Target, a ferric uptake regulation protein from Alphaproteobacteria: MDQAAGRLAEQGGRMTPVRRRTLEILLESHRAMGAYEVLDRLAAEGFGHQPPVAYRALEFLVDHGLAHRLQRLNAFAACLHPGHDHAPAFLICRTCGTLAELPAAPVRSALADLAAETGFAVERVTIEALGLCPACAEARTGAGA

Starting design, a 67-residue minibinder: SRRIRRFGRRVMRKVRSGELSRDQAVFADWDRKKEFLRDPSVDLSPEEIENGFFSILMEVFEYFRSQ

Backbone model:
Amino acid sequence: MDQAAGRLAEQGGRMTPVRRRTLEILLESHRAMGAYEVLDRLAAEGFGHQPPVAYRALEFLVDHGLAHRLQRLNAFAACLHPGHDHAPAFLICRTCGTLAELPAAPVRSALADLAAETGFAVERVTIEALGLCPACAEARTGAGA
Amino acid sequence: SRRIRRFGRRVMRKVRSGELSRDQAVFADWDRKKEFLRDPSVDLSPEEIENGFFSILMEVFEYFRSQ
Repeated sequence: MDQAAGRLAEQGGRMTPVRRRTLEILLESHRAMGAYEVLDRLAAEGFGHQPPVAYRALEFLVDHGLAHRLQRLNAFAACLHPGHDHAPAFLICRTCGTLAELPAAPVRSALADLAAETGFAVERVTIEALGLCPACAEARTGAGA
Repeated sequence: SRRIRRFGRRVMRKVRSGELSRDQAVFADWDRKKEFLRDPSVDLSPEEIENGFFSILMEVFEYFRSQ
């Protein structure tokens, strides 16, 4: 948490109490959380019940690279590698919701090379893969198909 | 603005019908907001765009709160 505050100050932003708590909630969950789930947690802790409480904090965190939007899940996750600037690959277990963040530079480079062959100007990339984590995959195999 | 209000009415129709969940509405609103912010043909300030789309999120919140 203190590393995030220091990095944010370098970018000219401020880690307010609500922004700090929002990031903490995401980090503690180890999974993607929807905006309303975040709001419920913040409201239970006295930060307010109105959508702007959560939405502004989440937007701030995403804009400053401290959190990511997961488009397929309509949810948010804390960035586990702050200071890496970009486009991680997310592996999402469809059964338990466990989230893994992997560096995506090789995939991003391959996409850029292919797009360049077509003349397409790539502006933004998100990489999300849905599947089974090792524990859930093992449980399915042990259950016998 | 009229374009944002029309979008908001569309979102609320889908929310009431169950076609969009709360979190789906958040992402639809956020994505449409980003489209407006980057569209040079939109004759609204960034502040007007931000406020208009936050108003839609407030309507979604109040709908689910009232259920």

The binder's second and third helices cover a site that combines the target's helical residues Tyr36, Pro51, Pro52, Tyr55 and Glu59 with strand residues including Arg69 and Phe76. All structures and binding outcomes here are computed predictions, with no measured affinities behind them.

## Step 1: Positions 22 and 61

Binder Arg22 rests on target Tyr36, and binder Phe61 on target Tyr36, Leu39 and Pro51. What does R22G/F61H do?

Result: The design is predicted to bind far more tightly and becomes the running best. Gly22 only grazes Tyr36, His61 keeps the phenylalanine's partners, and binder Leu57 gains a backbone hydrogen bond to Tyr36. A smaller, polar ring may suit this spot, but neither substitution can be credited alone.

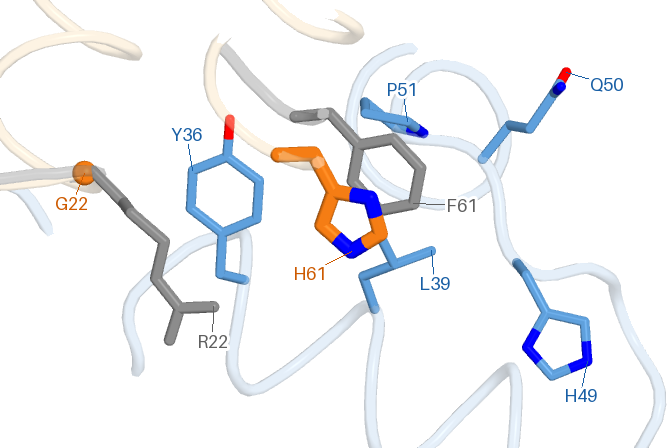
R22G/F61H near target Tyr36, Leu39 and Pro51, with old side chains gray, new ones orange and target residues blue. Each close-up shows one of several predicted models, with close polar atoms joined by dashes; the description keeps to bonds found in a majority of the models.

## Step 2: Positions 27 and 33

Binder Phe27 lies across the target's strands, touching Arg69, Leu70, Gln71, Asn74, Ala75 and Phe76; binder Lys33 pairs with target Glu59. How does F27D/K33R fare?

Result: It underperforms badly in silico, with no reliable placement. Arginine preserves the positive charge, so the likelier cause is trading a broad ring for a small acid.

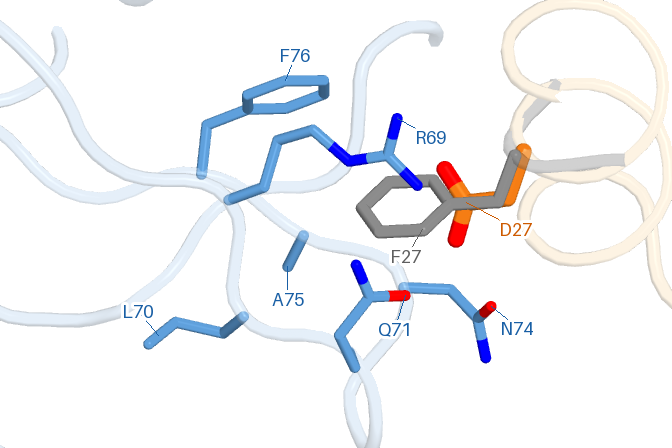
F27D laid onto the earlier pose, beside target Arg69, Asn74 and Phe76.

## Step 3: Positions 22 and 65

Binder Gly22 skims target Tyr36, while binder Arg65 has no lasting partner. What follows from G22V/R65M?

Result: A much weaker binder is expected, and its position is uncertain. The contacts do not explain why.

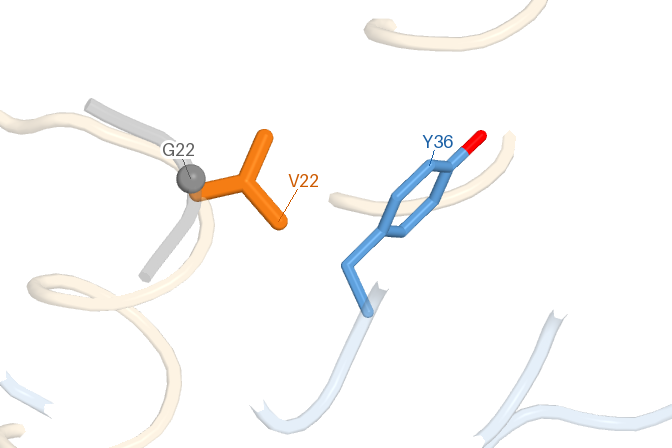
G22V beside target Tyr36.

## Step 4: Position 24

Binder Gln24, in the second helix, leans on target Asn74. What happens with Q24H?

Result: The modelled interface deteriorates. His24 still meets Asn74, but the third helix loses contacts with target Tyr36 and Leu39, despite gaining one with Pro52. The rigid ring may shift how the binder sits.

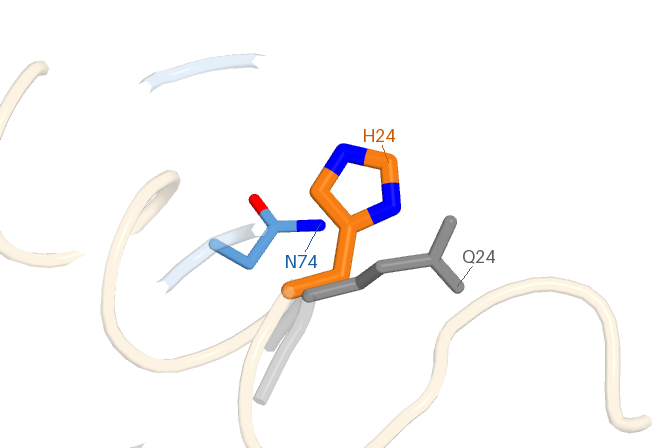
Q24H beside target Asn74.

## Step 5: Positions 27 and 65

Binder Phe27 covers the target's strands, and binder Arg65 makes no consistent contact. What about F27Y/R65Y?

Result: Predicted binding is far weaker, with no dependable arrangement. Phe27's site may lack room for a hydroxyl, although Tyr65 could also be responsible.

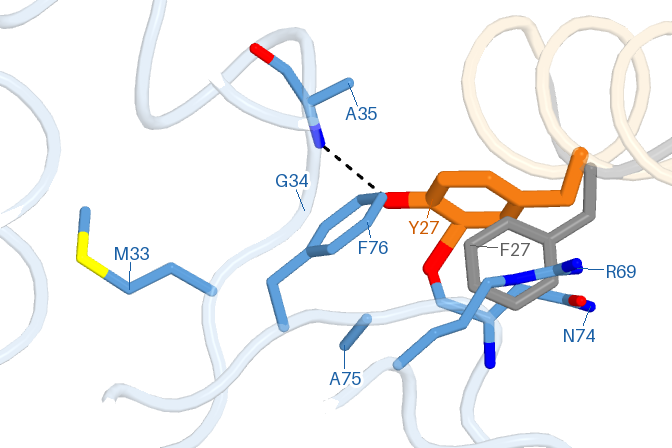
F27Y among target Ala35, Arg69, Asn74 and Phe76.

## Step 6: Positions 24 and 26

Binder Gln24 touches target Asn74; binder Val26 nestles against target Ala35, Tyr36 and Tyr55. How does Q24L/V26M compare?

Result: The modelled interface deteriorates sharply and cannot be placed with confidence. Methionine may overfill valine's space, though Leu24's part is unresolved.

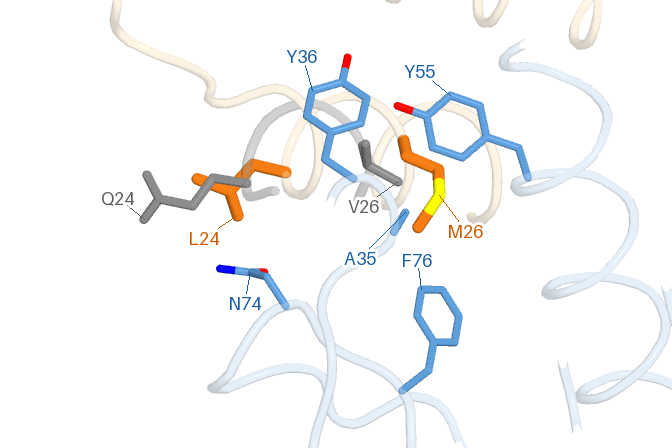
Q24L/V26M near target Ala35, Tyr36, Tyr55 and Asn74.

## Step 7: Position 30

Binder Trp30 spans target Tyr55, Glu59, Val62, Arg69 and Phe76. What does W30Y change?

Result: The variant is predicted to bind more weakly. Tyr30 retains only Glu59 and Arg69, suggesting that a single ring cannot reach the nonpolar surfaces of both helix and strand.

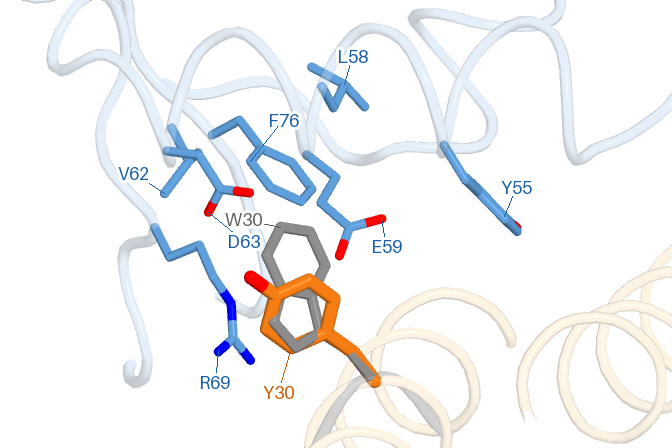
W30Y among target Tyr55, Glu59, Val62, Arg69 and Phe76.

## Step 8: Position 54

Binder Phe54, in the third helix, lies against target Pro52, Tyr55 and Arg56. What comes of F54V?

Result: It outperforms the running best in silico and replaces it. Val54 touches only Pro52, while binder Glu50 gains a salt bridge to target Arg56. Removing bulk plausibly lets those charges approach.

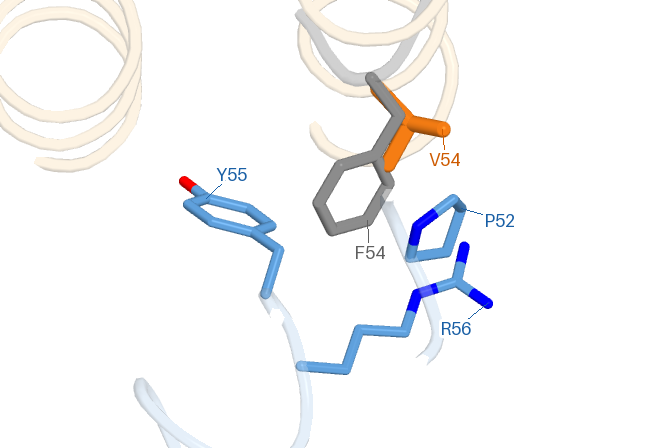
F54V beside target Pro52, Tyr55 and Arg56.

## Step 9: Position 30

Binder Trp30 now reaches target Leu58 as well as its earlier partners. How does W30L perform?

Result: A weaker binder is expected. Leu30 contacts only target Tyr55, and binder Lys34 loses its salt bridge to target Glu59. Hydrophobicity without tryptophan's breadth seems insufficient.

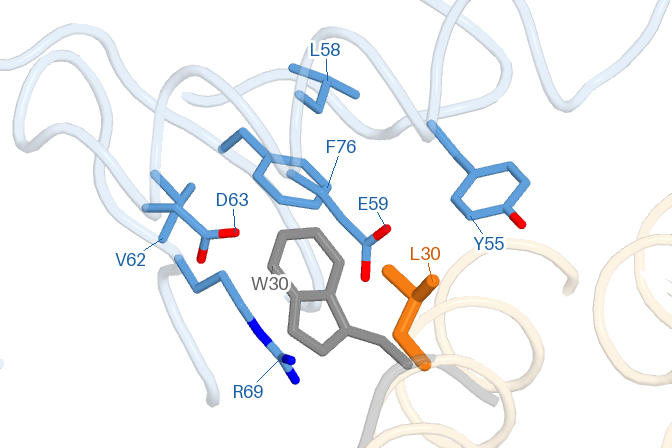
W30L among target Tyr55, Leu58, Glu59 and Phe76.

## Step 10: Position 30

Binder Trp30's neighbours include target Glu59 and Arg69, which carry opposite charges. What is the effect of W30R?

Result: This design is predicted to bind far more weakly and finds no convincing pose. Arginine could pair with Glu59, but probably brings charge into a largely nonpolar hollow beside Arg69.

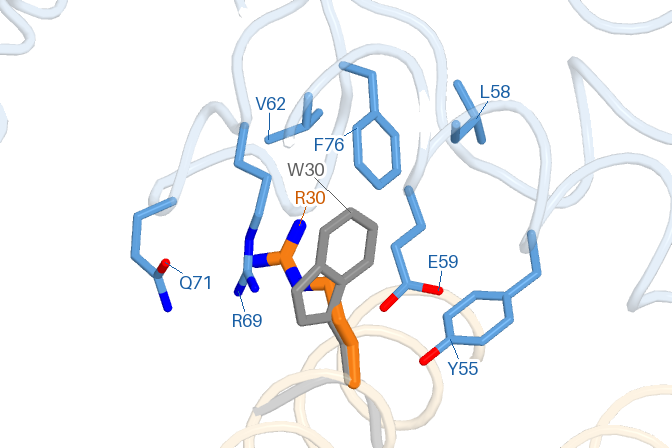
W30R laid onto the earlier pose, near target Glu59, Arg69 and Phe76.

## Step 11: Positions 60 and 61

Binder Val60 brushes target Tyr36, and binder His61 sits against target Tyr36 and Pro51. Where does V60D/H61Q lead?

Result: The pair underperforms in silico. Asp60 remains peripheral, while Gln61 keeps both partners and hydrogen-bonds to the backbone of target His49. Losing the ring or adding an acid may outweigh that bond; the contacts cannot decide.

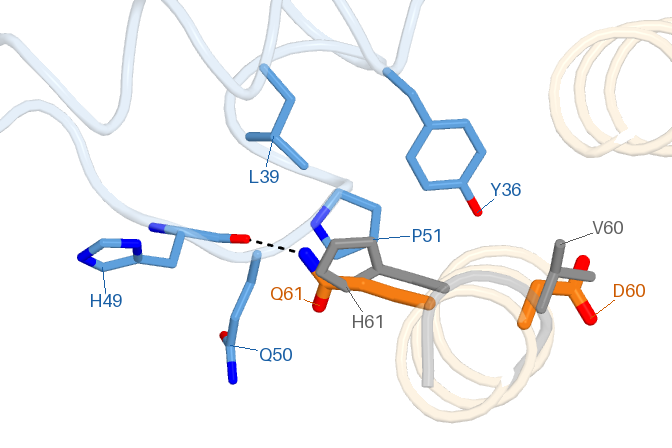
V60D/H61Q near target Tyr36, His49 and Pro51.

## Step 12: Position 54

Binder Val54 rests on target Pro52. What difference does V54L make?

Result: The modelled interface deteriorates. Leu54 still touches Pro52, but the salt bridge between binder Glu50 and target Arg56 disappears. Like phenylalanine, leucine may be too bulky to let it form.

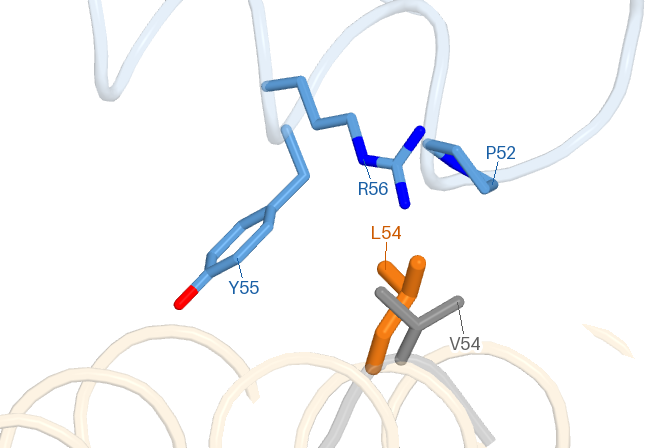
V54L beside target Pro52, Tyr55 and Arg56.

## Step 13: Positions 22 and 27

Binder Gly22 hardly meets target Tyr36, while binder Phe27 spreads over the target's strands. What does G22W/F27D bring?

Result: The variant is expected to be a far weaker binder, with no trustworthy pose. F27D is shared with step 2, which strengthens the suspicion against it without isolating it.

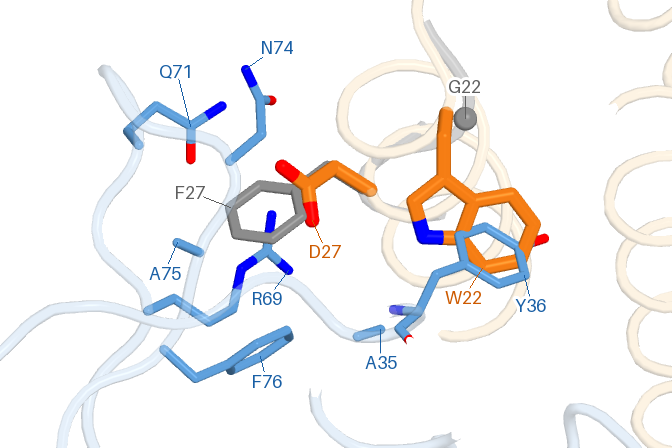
G22W/F27D laid onto the earlier pose, near target Tyr36, Arg69 and Phe76.

## Step 14: Positions 22 and 30

Binder Gly22 borders target Tyr36, and binder Trp30 bridges the target's helix and strands. How does G22W/W30L turn out?

Result: It underperforms heavily in silico. Trp22 reaches Tyr36, but binder His61 loses that contact, and Leu30 holds only target Tyr55. Binder Lys34 leaves target Glu59 and sits near the like-charged Arg69. Since W30L alone costs less, Trp22 appears to add a penalty.

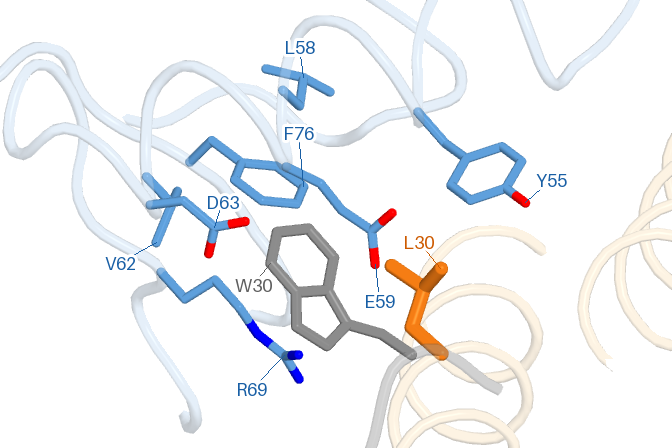
W30L beside target Tyr55, Glu59 and Arg69.

## Step 15: Positions 33 and 57

Binder Lys33 pairs with target Glu59 and hydrogen-bonds to target Tyr55. Binder Leu57 leans on Tyr55 and makes a backbone hydrogen bond to target Tyr36. What happens with K33R/L57R?

Result: Much weaker binding is predicted, and the placement is unreliable. A charge replacing leucine may disrupt packing, but K33R, also present in step 2, could contribute.

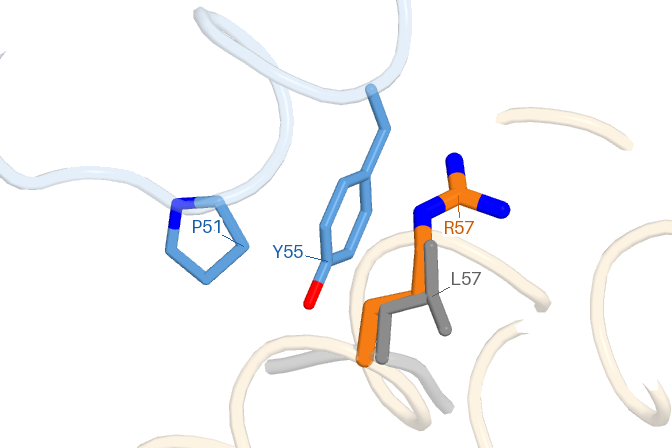
L57R beside target Pro51 and Tyr55.

## Step 16: Positions 22 and 24

Binder Gly22 makes glancing contact with target Tyr36, and binder Gln24 touches target Asn74. What does G22R/Q24M do?

Result: The modelled interface improves, and both substitutions are kept. Arg22 again lies on Tyr36, and Met24 on Asn74. Flexible, unbranched chains may suit these edges, though their contributions are not separated. Arginine's return hints that His61 drove the gain in step 1.

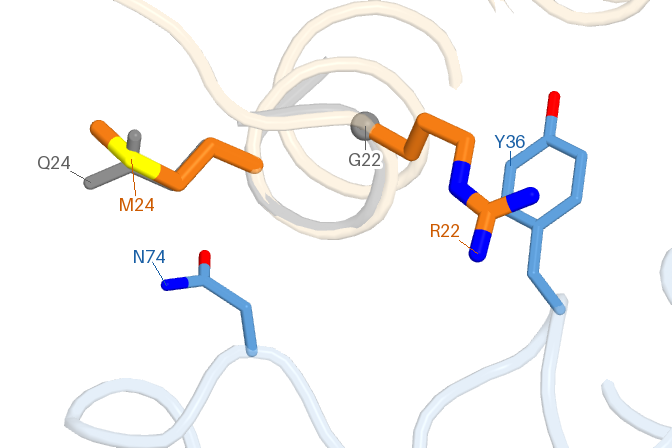
G22R/Q24M beside target Tyr36 and Asn74.

## What this target wants

The overall best is the step 16 design: SRRIRRFGRRVMRKVRSGELSRDMAVFADWDRKKEFLRDPSVDLSPEEIENGFVSILMEVHEYFRSQ

It differs from the start by Q24M/F54V/F61H and is predicted to bind far more tightly, with a confidently modelled interface.

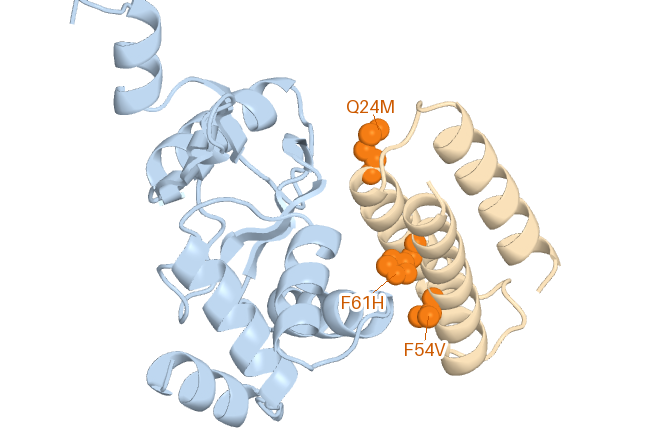
The final complex, with the target pale blue, the binder pale orange and side chains that differ from the start as orange spheres.

The predictions favor an aromatic core on the binder's second helix: Phe27 over the target's strands and Trp30 between target Tyr55 and Phe76. The evidence is firmest for Trp30, where tyrosine, leucine and arginine each fall short alone. Binder Val26 and Leu57 add compact nonpolar packing on target Tyr55, and Met58 covers target Pro51 and Pro52.

Around this core, the best model matches charges: binder Asp31 with target Arg69, Lys33 and Lys34 with target Glu59, and Glu50 with target Arg56. Binder Asp23 hydrogen-bonds to the backbone of target Ala35 and Tyr36. The predictions prefer small valine at binder position 54 and, less certainly, flexible Arg22 and Met24 plus His61, which combines ring packing with a hydrogen bond to the target's His49 backbone.

They argue against shrinking or charging binder position 30, enlarging 54, and placing histidine at 24 or tryptophan at 22. Replacing Phe27, lengthening Val26, charging Leu57, or changing Lys33 or Arg65 also looks risky, though these substitutions appear only in pairs.